The starting design is a 94-residue minibinder with this sequence: SLNLSDAEIVLYYAPIIEIIYEFEILNGEEDEGEEGLSPEEPRYSDSIIDYSYSLNKAARKGDKKARKELARLLRKYPKFFEKKGRKYLDLLNQ

Its target is a ribosomal protein eL8/eL30/eS12/Gadd45 domain-containing protein from Clostridia, possibly a single domain of it: MLSELSQAAKVVGVKQSKKAIREGNAQTVFVADDAEQRVIRPIRDLCCELGVELSEVPTMVELGDAAGIDVGAAVVTLLKSAN

Backbone model:
Amino acid sequence: MLSELSQAAKVVGVKQSKKAIREGNAQTVFVADDAEQRVIRPIRDLCCELGVELSEVPTMVELGDAAGIDVGAAVVTLLKSAN
Amino acid sequence: SLNLSDAEIVLYYAPIIEIIYEFEILNGEEDEGEEGLSPEEPRYSDSIIDYSYSLNKAARKGDKKARKELARLLRKYPKFFEKKGRKYLDLLNQ
Repeated sequence: MLSELSQAAKVVGVKQSKKAIREGNAQTVFVADDAEQRVIRPIRDLCCELGVELSEVPTMVELGDAAGIDVGAAVVTLLKSAN
Repeated sequence: SLNLSDAEIVLYYAPIIEIIYEFEILNGEEDEGEEGLSPEEPRYSDSIIDYSYSLNKAARKGDKKARKELARLLRKYPKFFEKKGRKYLDLLNQ
């Protein structure tokens, strides 16, 4: 699942992830355990409310690398369909 | 071009990183619509803000790898941090 993320349809970041989750277009939401909890907690709550799969990654570095970007990432969301 | 050391650039930007994070991540930001991406703006600006904030906290605790990585980020996206920092510093003065 994580290894597929670099080539998959996805959004990166808290704002775009919340939008995808609320729109029903989120297949799996990945969060980094070392990210700020003030960022991550609303994402967890939203996923729980809407029944969206949440997967945890140990670090922002690993999640950013998996997403194919040159910065760490707190949240990356795999989309059900390409935008 | 400035030849700041890693320690100098991190010290200079530390309060700017905090301000950007508070305005964009904590207080912002349900954007009314998707902001259009400009050619000048990184396509993952939330991640840059989150990551720089996390690196800044680690660097303040003495993590030399975090400081080096934060310096890299600041040098790669200098206009991003300057523009966002100026914007929110202006808002604080109102």

The complexes described here are modeled, and every binding outcome is a prediction drawn from them.

The binder's second helix makes most of the contacts. Its Asp46 hydrogen-bonds to the backbone of target Val14 and Lys15, its Tyr44 and Tyr51 lie against a largely nonpolar patch around target Val71, and its Tyr53 meets target Glu36 and Arg38. The first helix reaches target Lys15, Arg38 and Val39, while the third sits by target Asp70 and Val71. This is the initial working design.

Would the L26I variant be predicted to bind less well than the starting design? No, it is predicted to bind better. Binder position 26, in the first helix, rests against target Arg38 with either side chain, and binder Ser47 gains a contact with target Ala73. Moving the branch closer to the backbone may adjust the fit, though the contacts offer no clear explanation. L26I enters the working design.

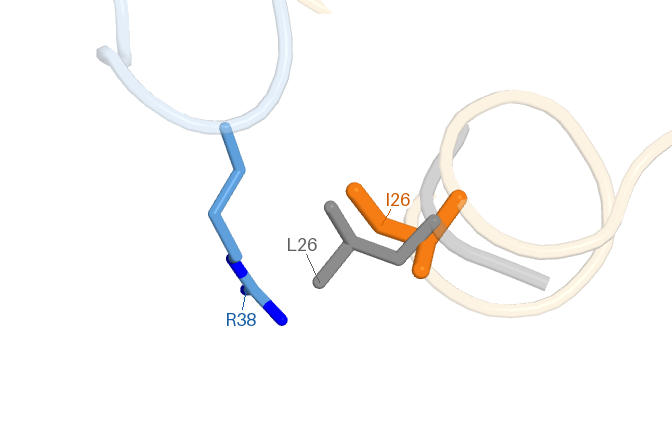
L26I beside target Arg38, with the old side chain in gray, the new one in orange and the target in blue. Throughout, dashed lines are the polar contacts of just the one model drawn; the text follows the consensus of the predictions, so the two can differ.

Is it true that I26D+E34Q+Y44L+D50T would impair recognition of the target? Not true; predicted recognition improves. Binder Asp26 turns a packing contact with target Arg38 into a salt bridge. In the second helix, Leu44 keeps target Ile69 but gives up the tyrosine's contacts with Val12 and Val71 and its hydrogen bond to Asp70. Binder Thr50 keeps target Val39 and loses Ala74, while the loop edit E34Q removes only a glancing contact with target Gln16. Binder Tyr21 and Tyr53 now lean on target Arg38, although binder Glu22 and Asp46 lose their salt bridges.

Pairing the arginine with an acid and removing a charge beside the valine are both plausible benefits, but this variant cannot separate them. All four edits pass into the working design.

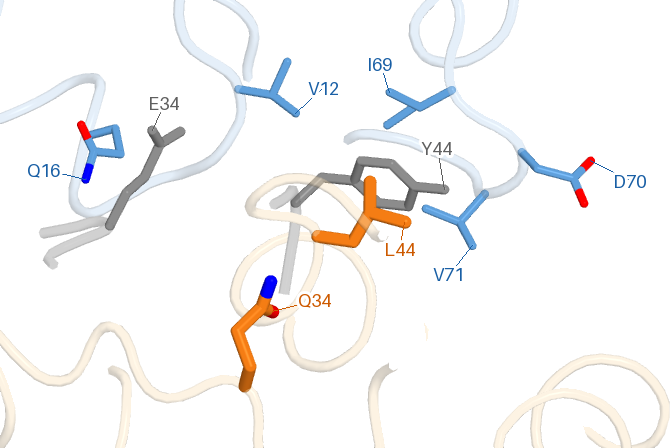
Y44L and E34Q, with target Val12, Gln16, Ile69, Asp70 and Val71.

Which better describes the D26L variant: a stronger predicted binder than the working design, or a weaker one? A weaker one. Leucine can lie along target Arg38 but cannot pair with its positive charge, and binder Tyr21 and Tyr53 also stop packing against that arginine. This single edit suggests that the salt bridge is worth more than leucine's nonpolar contact. The binder keeps Asp26.

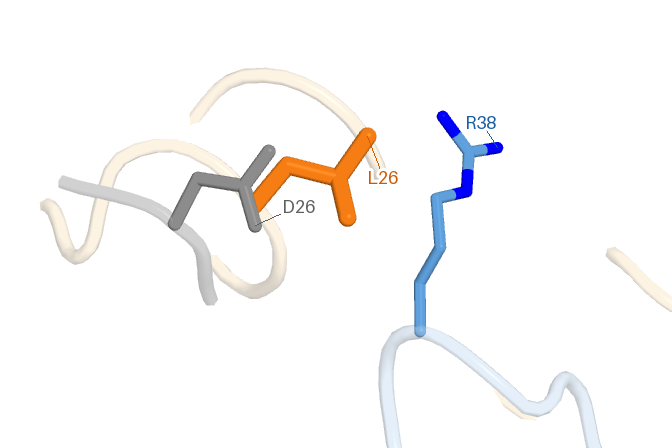
D26L beside target Arg38.

Is the L44Y variant predicted to be an improvement on the working design? No, it is roughly equal. The restored tyrosine touches target Val12 as well as Ile69, while binder Tyr77 loses its contact with target Val71. Covering target Ile69 may be enough here, since the larger ring brings no net advantage. The binder keeps Leu44.

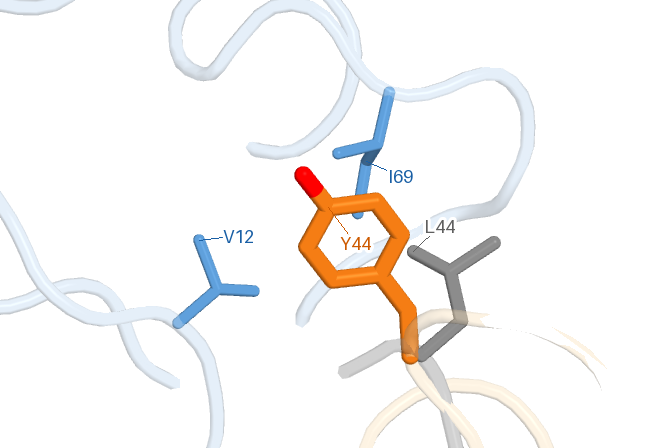
L44Y with target Val12 and Ile69.

Does the Y51M variant still hold onto the target as well as before? Yes, just as well in the prediction. From the second helix, methionine reaches the same target residues as tyrosine: Met60, Val71 and Gly72. This patch seems to accept a flexible nonpolar chain as readily as an aromatic ring. With nothing gained overall, the working design retains Tyr51.

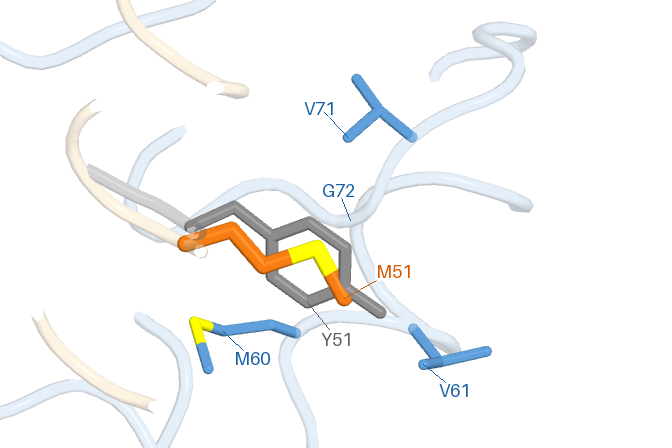
Y51M with target Met60, Val61, Val71 and Gly72.

Would the D26V+S47D+Y51H+S54K variant be expected to bind less well than the working design? Yes, far less well. Binder Val26 touches target Arg38 without the salt bridge. In the second helix, the small Ser47, which only grazes the target, becomes a charged aspartate against target Val12 and Ile69. Binder His51 loses target Met60 but hydrogen-bonds to the backbone of Gly72. Binder Lys54 gains a salt bridge with target Asp34, giving up serine's contact with Ala35 and hydrogen bond to the Glu36 backbone.

The lost arginine pairing and an acid on a nonpolar surface are likely costs, though the blame cannot be divided. None of these edits is kept.

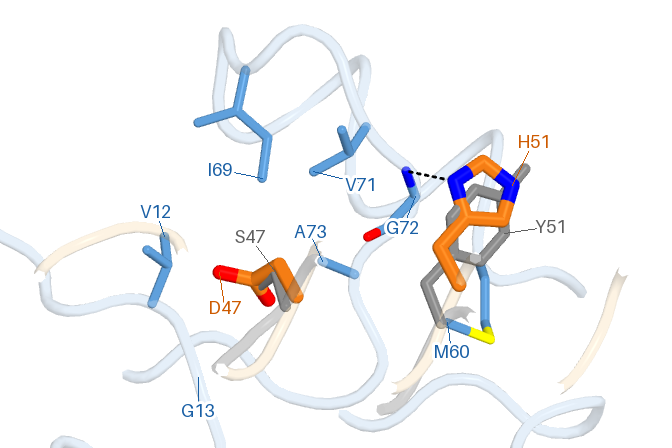
S47D and Y51H, with target residues including Val12, Met60, Ile69 and Gly72.

Is it true that Y21F+I25K+T50I+R72M would impair recognition? True, predicted recognition suffers. In the first helix, Lys25 brings a positive charge up against target Arg38, and binder Asp26 loses its salt bridge there. Binder Phe21 keeps target Val39 but exchanges Arg38 for Glu36. Binder Ile50 adds target Ala74, and Met72 drops a faint contact with target Asp70. Repulsion near the arginine is a reasonable suspect, although no edit is isolated. The working design stands.

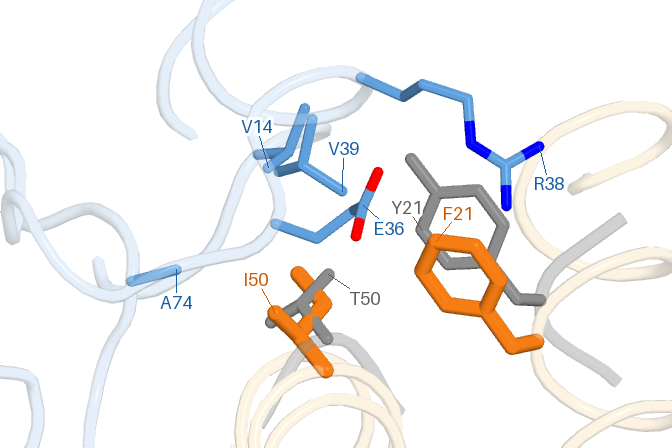
T50I and Y21F, with target Val14, Glu36, Arg38, Val39 and Ala74.

Is the I25V+E29S+D46N+Y51H variant a stronger predicted binder than the working design, or a weaker one? A much weaker one. Binder Asn46 keeps the hydrogen bond to the backbone of target Val14 but loses the one to Lys15, and binder Glu24 loses its salt bridge with that lysine. Binder His51 retains tyrosine's partners and adds a hydrogen bond to target Gly72. Binder positions 25 and 29 hardly meet the target before or after, so suspicion falls on the second-helix edits. The variant is set aside.

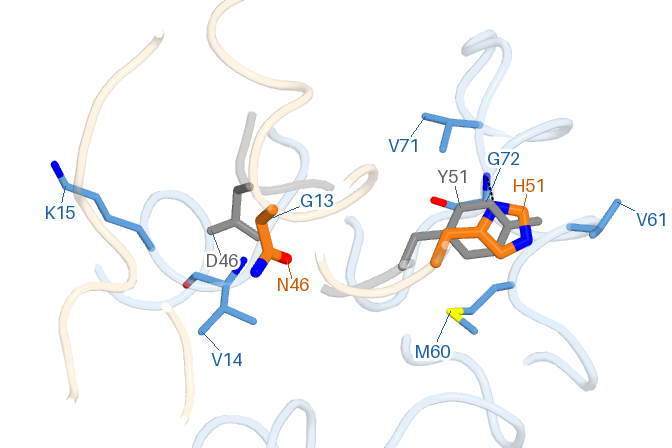
Y51H and D46N, with target residues including Val14, Lys15, Met60 and Gly72.

Is the E24M+I25N+E32K+D46M variant predicted to improve on the working design? No, it is a large step backward. None of the new side chains makes a lasting contact. Binder positions 25 and 32 have little to lose, but Met24 forfeits the salt bridge with target Lys15, and Met46 forfeits both packing and backbone hydrogen bonds along target Gly13 to Lys15. Methionine cannot reproduce a carboxylate's polar interactions, which probably explains much of the drop. Nothing is carried forward.

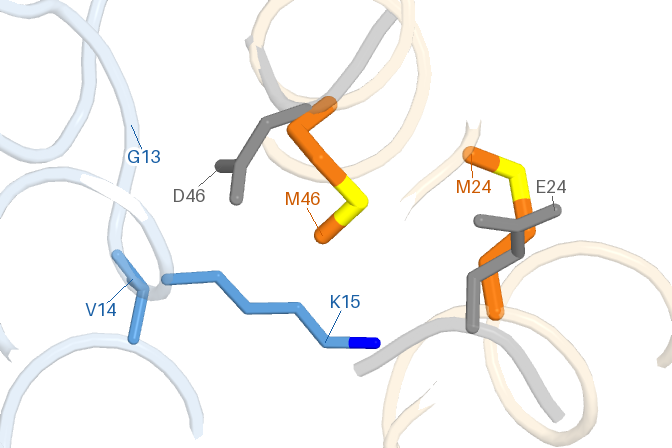
D46M and E24M, with target Gly13, Val14 and Lys15.

Does the E29Q variant hold onto the target as well as the working design does? Yes, its predicted hold is about the same. This binder loop residue only brushes target Lys15, whether charged or neutral, so its charge appears to contribute little. The binder keeps Glu29.

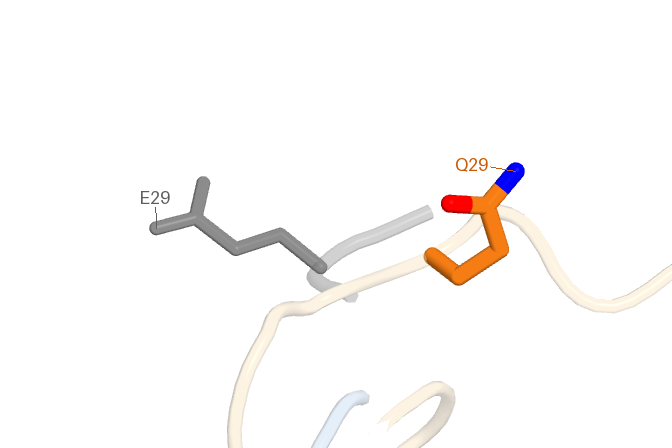
E29Q, with the old binder laid onto the new pose and no target residue near enough to draw.

Would the E32H+D46F+L73I+Y77F variant be predicted to bind less well than the working design? Yes, less well. Binder Phe46 lies against target Gly13, Val14 and Val39 but makes none of aspartate's hydrogen bonds. The links from binder Glu24 to target Lys15 and from binder Tyr53 to target Arg38 also disappear. Binder Ile73 and Phe77 both preserve contact with target Val71, and binder position 32 stays off the interface. Extra packing seems a poor substitute for the lost polar bonds, and the edits are dropped.

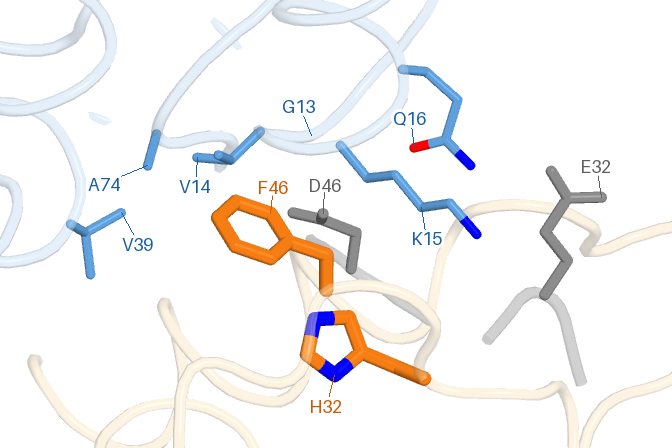
D46F and E32H, with target residues including Gly13, Val14, Lys15 and Val39.

Is it true that D46N alone would impair recognition? True, recognition is predicted to weaken. Asparagine is nearly the same size as aspartate and still fits against target Gly13 and Val14, but the hydrogen bond to the Lys15 backbone is lost. Binder Glu32 takes over the salt bridge to that lysine from Glu24, and binder Tyr53 loses packing against target Arg38 and Val39.

Target Val14 and Lys15 begin a helix, where exposed backbone NH groups typically welcome a negative charge. That would explain why even a close neutral analogue falls short. The binder keeps Asp46.

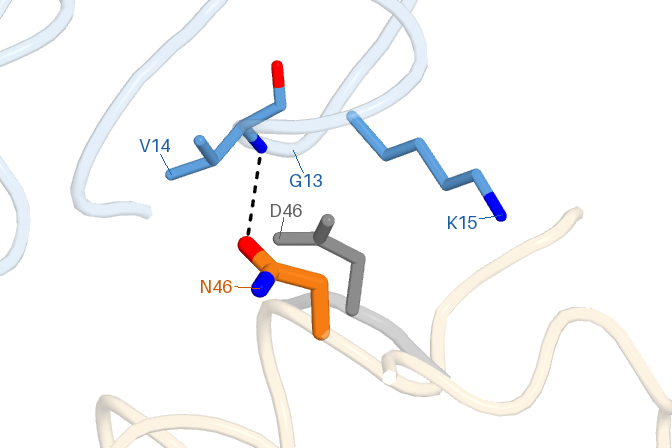
D46N with target Gly13, Val14 and Lys15.

Which describes the Y53W variant in the prediction: a stronger binder than the working design, or a weaker one? A weaker one. Tryptophan still covers target Glu36, Arg38 and Val39 from the second helix, but lacks tyrosine's hydrogen bond to Arg38. Binder Tyr21 also loses touch with that arginine, and binder Ser54 with target Ala35. The hydroxyl probably matters, and the bulkier ring may disturb its neighbors. Tyr53 remains in the working design.

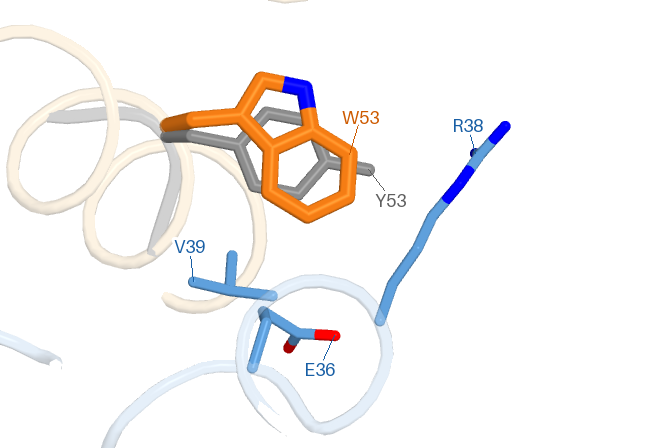
Y53W with target Glu36, Arg38 and Val39.

Is the D31K variant predicted to be an improvement on the working design? No, the two are roughly equal. Binder Asp31 only skims target Lys15 from a loop, and the lysine replacing it finds no regular partner. Neighboring binder Glu30 gains a salt bridge with target Arg22, without evident benefit. Charge reversal appears tolerated at this edge of the interface, but the edit is not adopted.

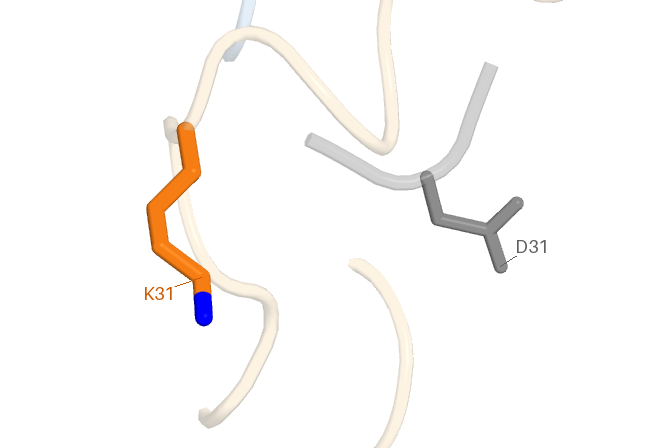
D31K, with the old binder superimposed on the new pose and no target residue close enough to show.

Does the Y21F+S47E+Y51H+R72K variant still hold onto the target as well as before? No, it is predicted to hold on far less well. Binder Glu47 hydrogen-bonds to the backbone of target Gly13 but brings a charge among nonpolar Val12, Ile69 and Ala73. Binder Phe21 and Tyr53 lose packing against target Arg38, binder His51 keeps tyrosine's partners, and binder Lys72 loses a marginal contact with target Asp70.

Burying an acid at position 47 may be costly, and histidine may be too polar for position 51. Neither change is tested alone, so both explanations remain tentative. The working design is unchanged.

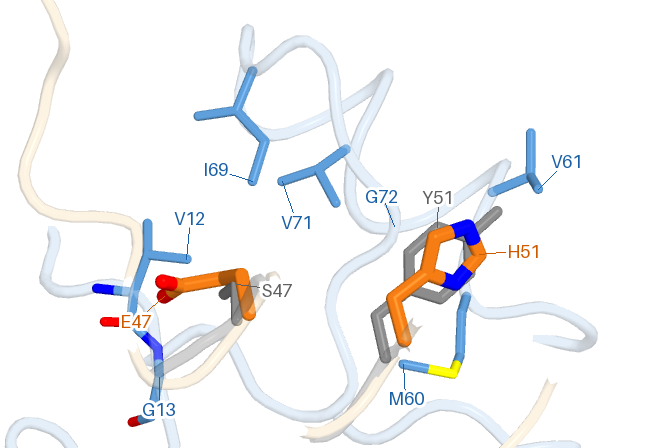
S47E and Y51H, with target residues including Val12, Gly13, Met60, Ile69 and Val71.

Would the E32H+L44M+D46V+K76R variant be expected to bind less well than the working design? Yes, by a wide margin. Binder Met44 keeps target Ile69, binder Arg76 keeps the salt bridge with target Asp70, and binder His32 remains unengaged. The conspicuous change is at binder Val46, which scarcely reaches target Val14 and makes no hydrogen bonds to its backbone. Binder Glu24 again loses target Lys15. Removal of the aspartate is the likeliest cause, in line with every other replacement at that position, and the variant is discarded.

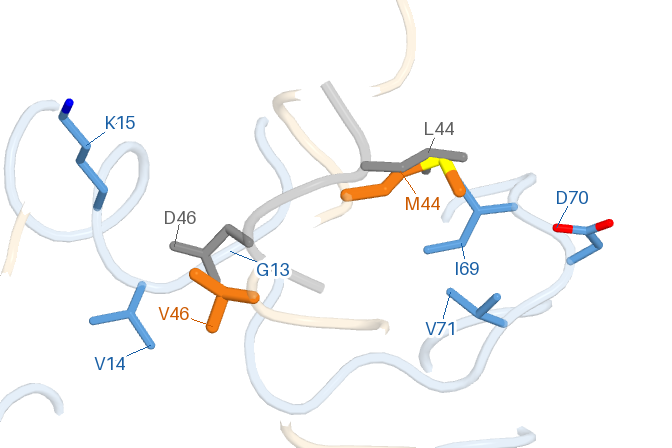
D46V and L44M, with target Gly13, Val14, Lys15, Ile69, Asp70 and Val71.

The best design overall is the starting sequence with L26D+E34Q+Y44L+D50T. It is predicted to bind far better than the start, and its interface is modeled with confidence.

Its sequence is: SLNLSDAEIVLYYAPIIEIIYEFEIDNGEEDEGQEGLSPEEPRLSDSIITYSYSLNKAARKGDKKARKELARLLRKYPKFFEKKGRKYLDLLNQ

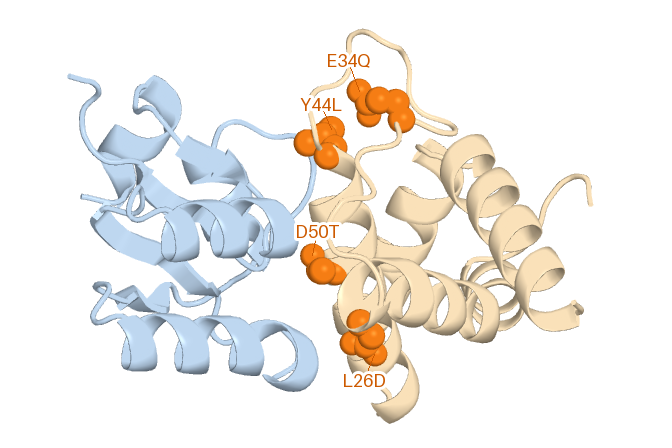
The whole final complex, with the target in pale blue, the binder in pale orange and the side chains that differ from the start as orange spheres.

The predictions favor a binder with well-placed polar anchors: Asp46 for the backbone of target Val14 and Lys15, Asp26 for the charge of target Arg38, and Tyr53 to pack against and hydrogen-bond with that same arginine. Single edits support each choice. Salt bridges from binder Glu24 to target Lys15 and from binder Lys76 to target Asp70 accompany them, though their separate value is untested.

Nonpolar contacts allow more latitude. Leucine or tyrosine serves at binder position 44 against target Ile69, and tyrosine or methionine at position 51 against target Met60 and Val71. In the best design, binder Tyr21 and Thr50 cover target Val39, and binder Leu73 and Tyr77 add to the packing on target Val71. Binder loop positions 29 and 31 tolerate the charge changes tried.

The predictions argue against replacing binder Asp46, even with asparagine, against trading Asp26 for a nonpolar residue, and against tryptophan at position 53. Less certainly, because the evidence comes from combined edits, they also disfavor an acid at binder position 47, histidine at 51, and a positive charge beside target Arg38.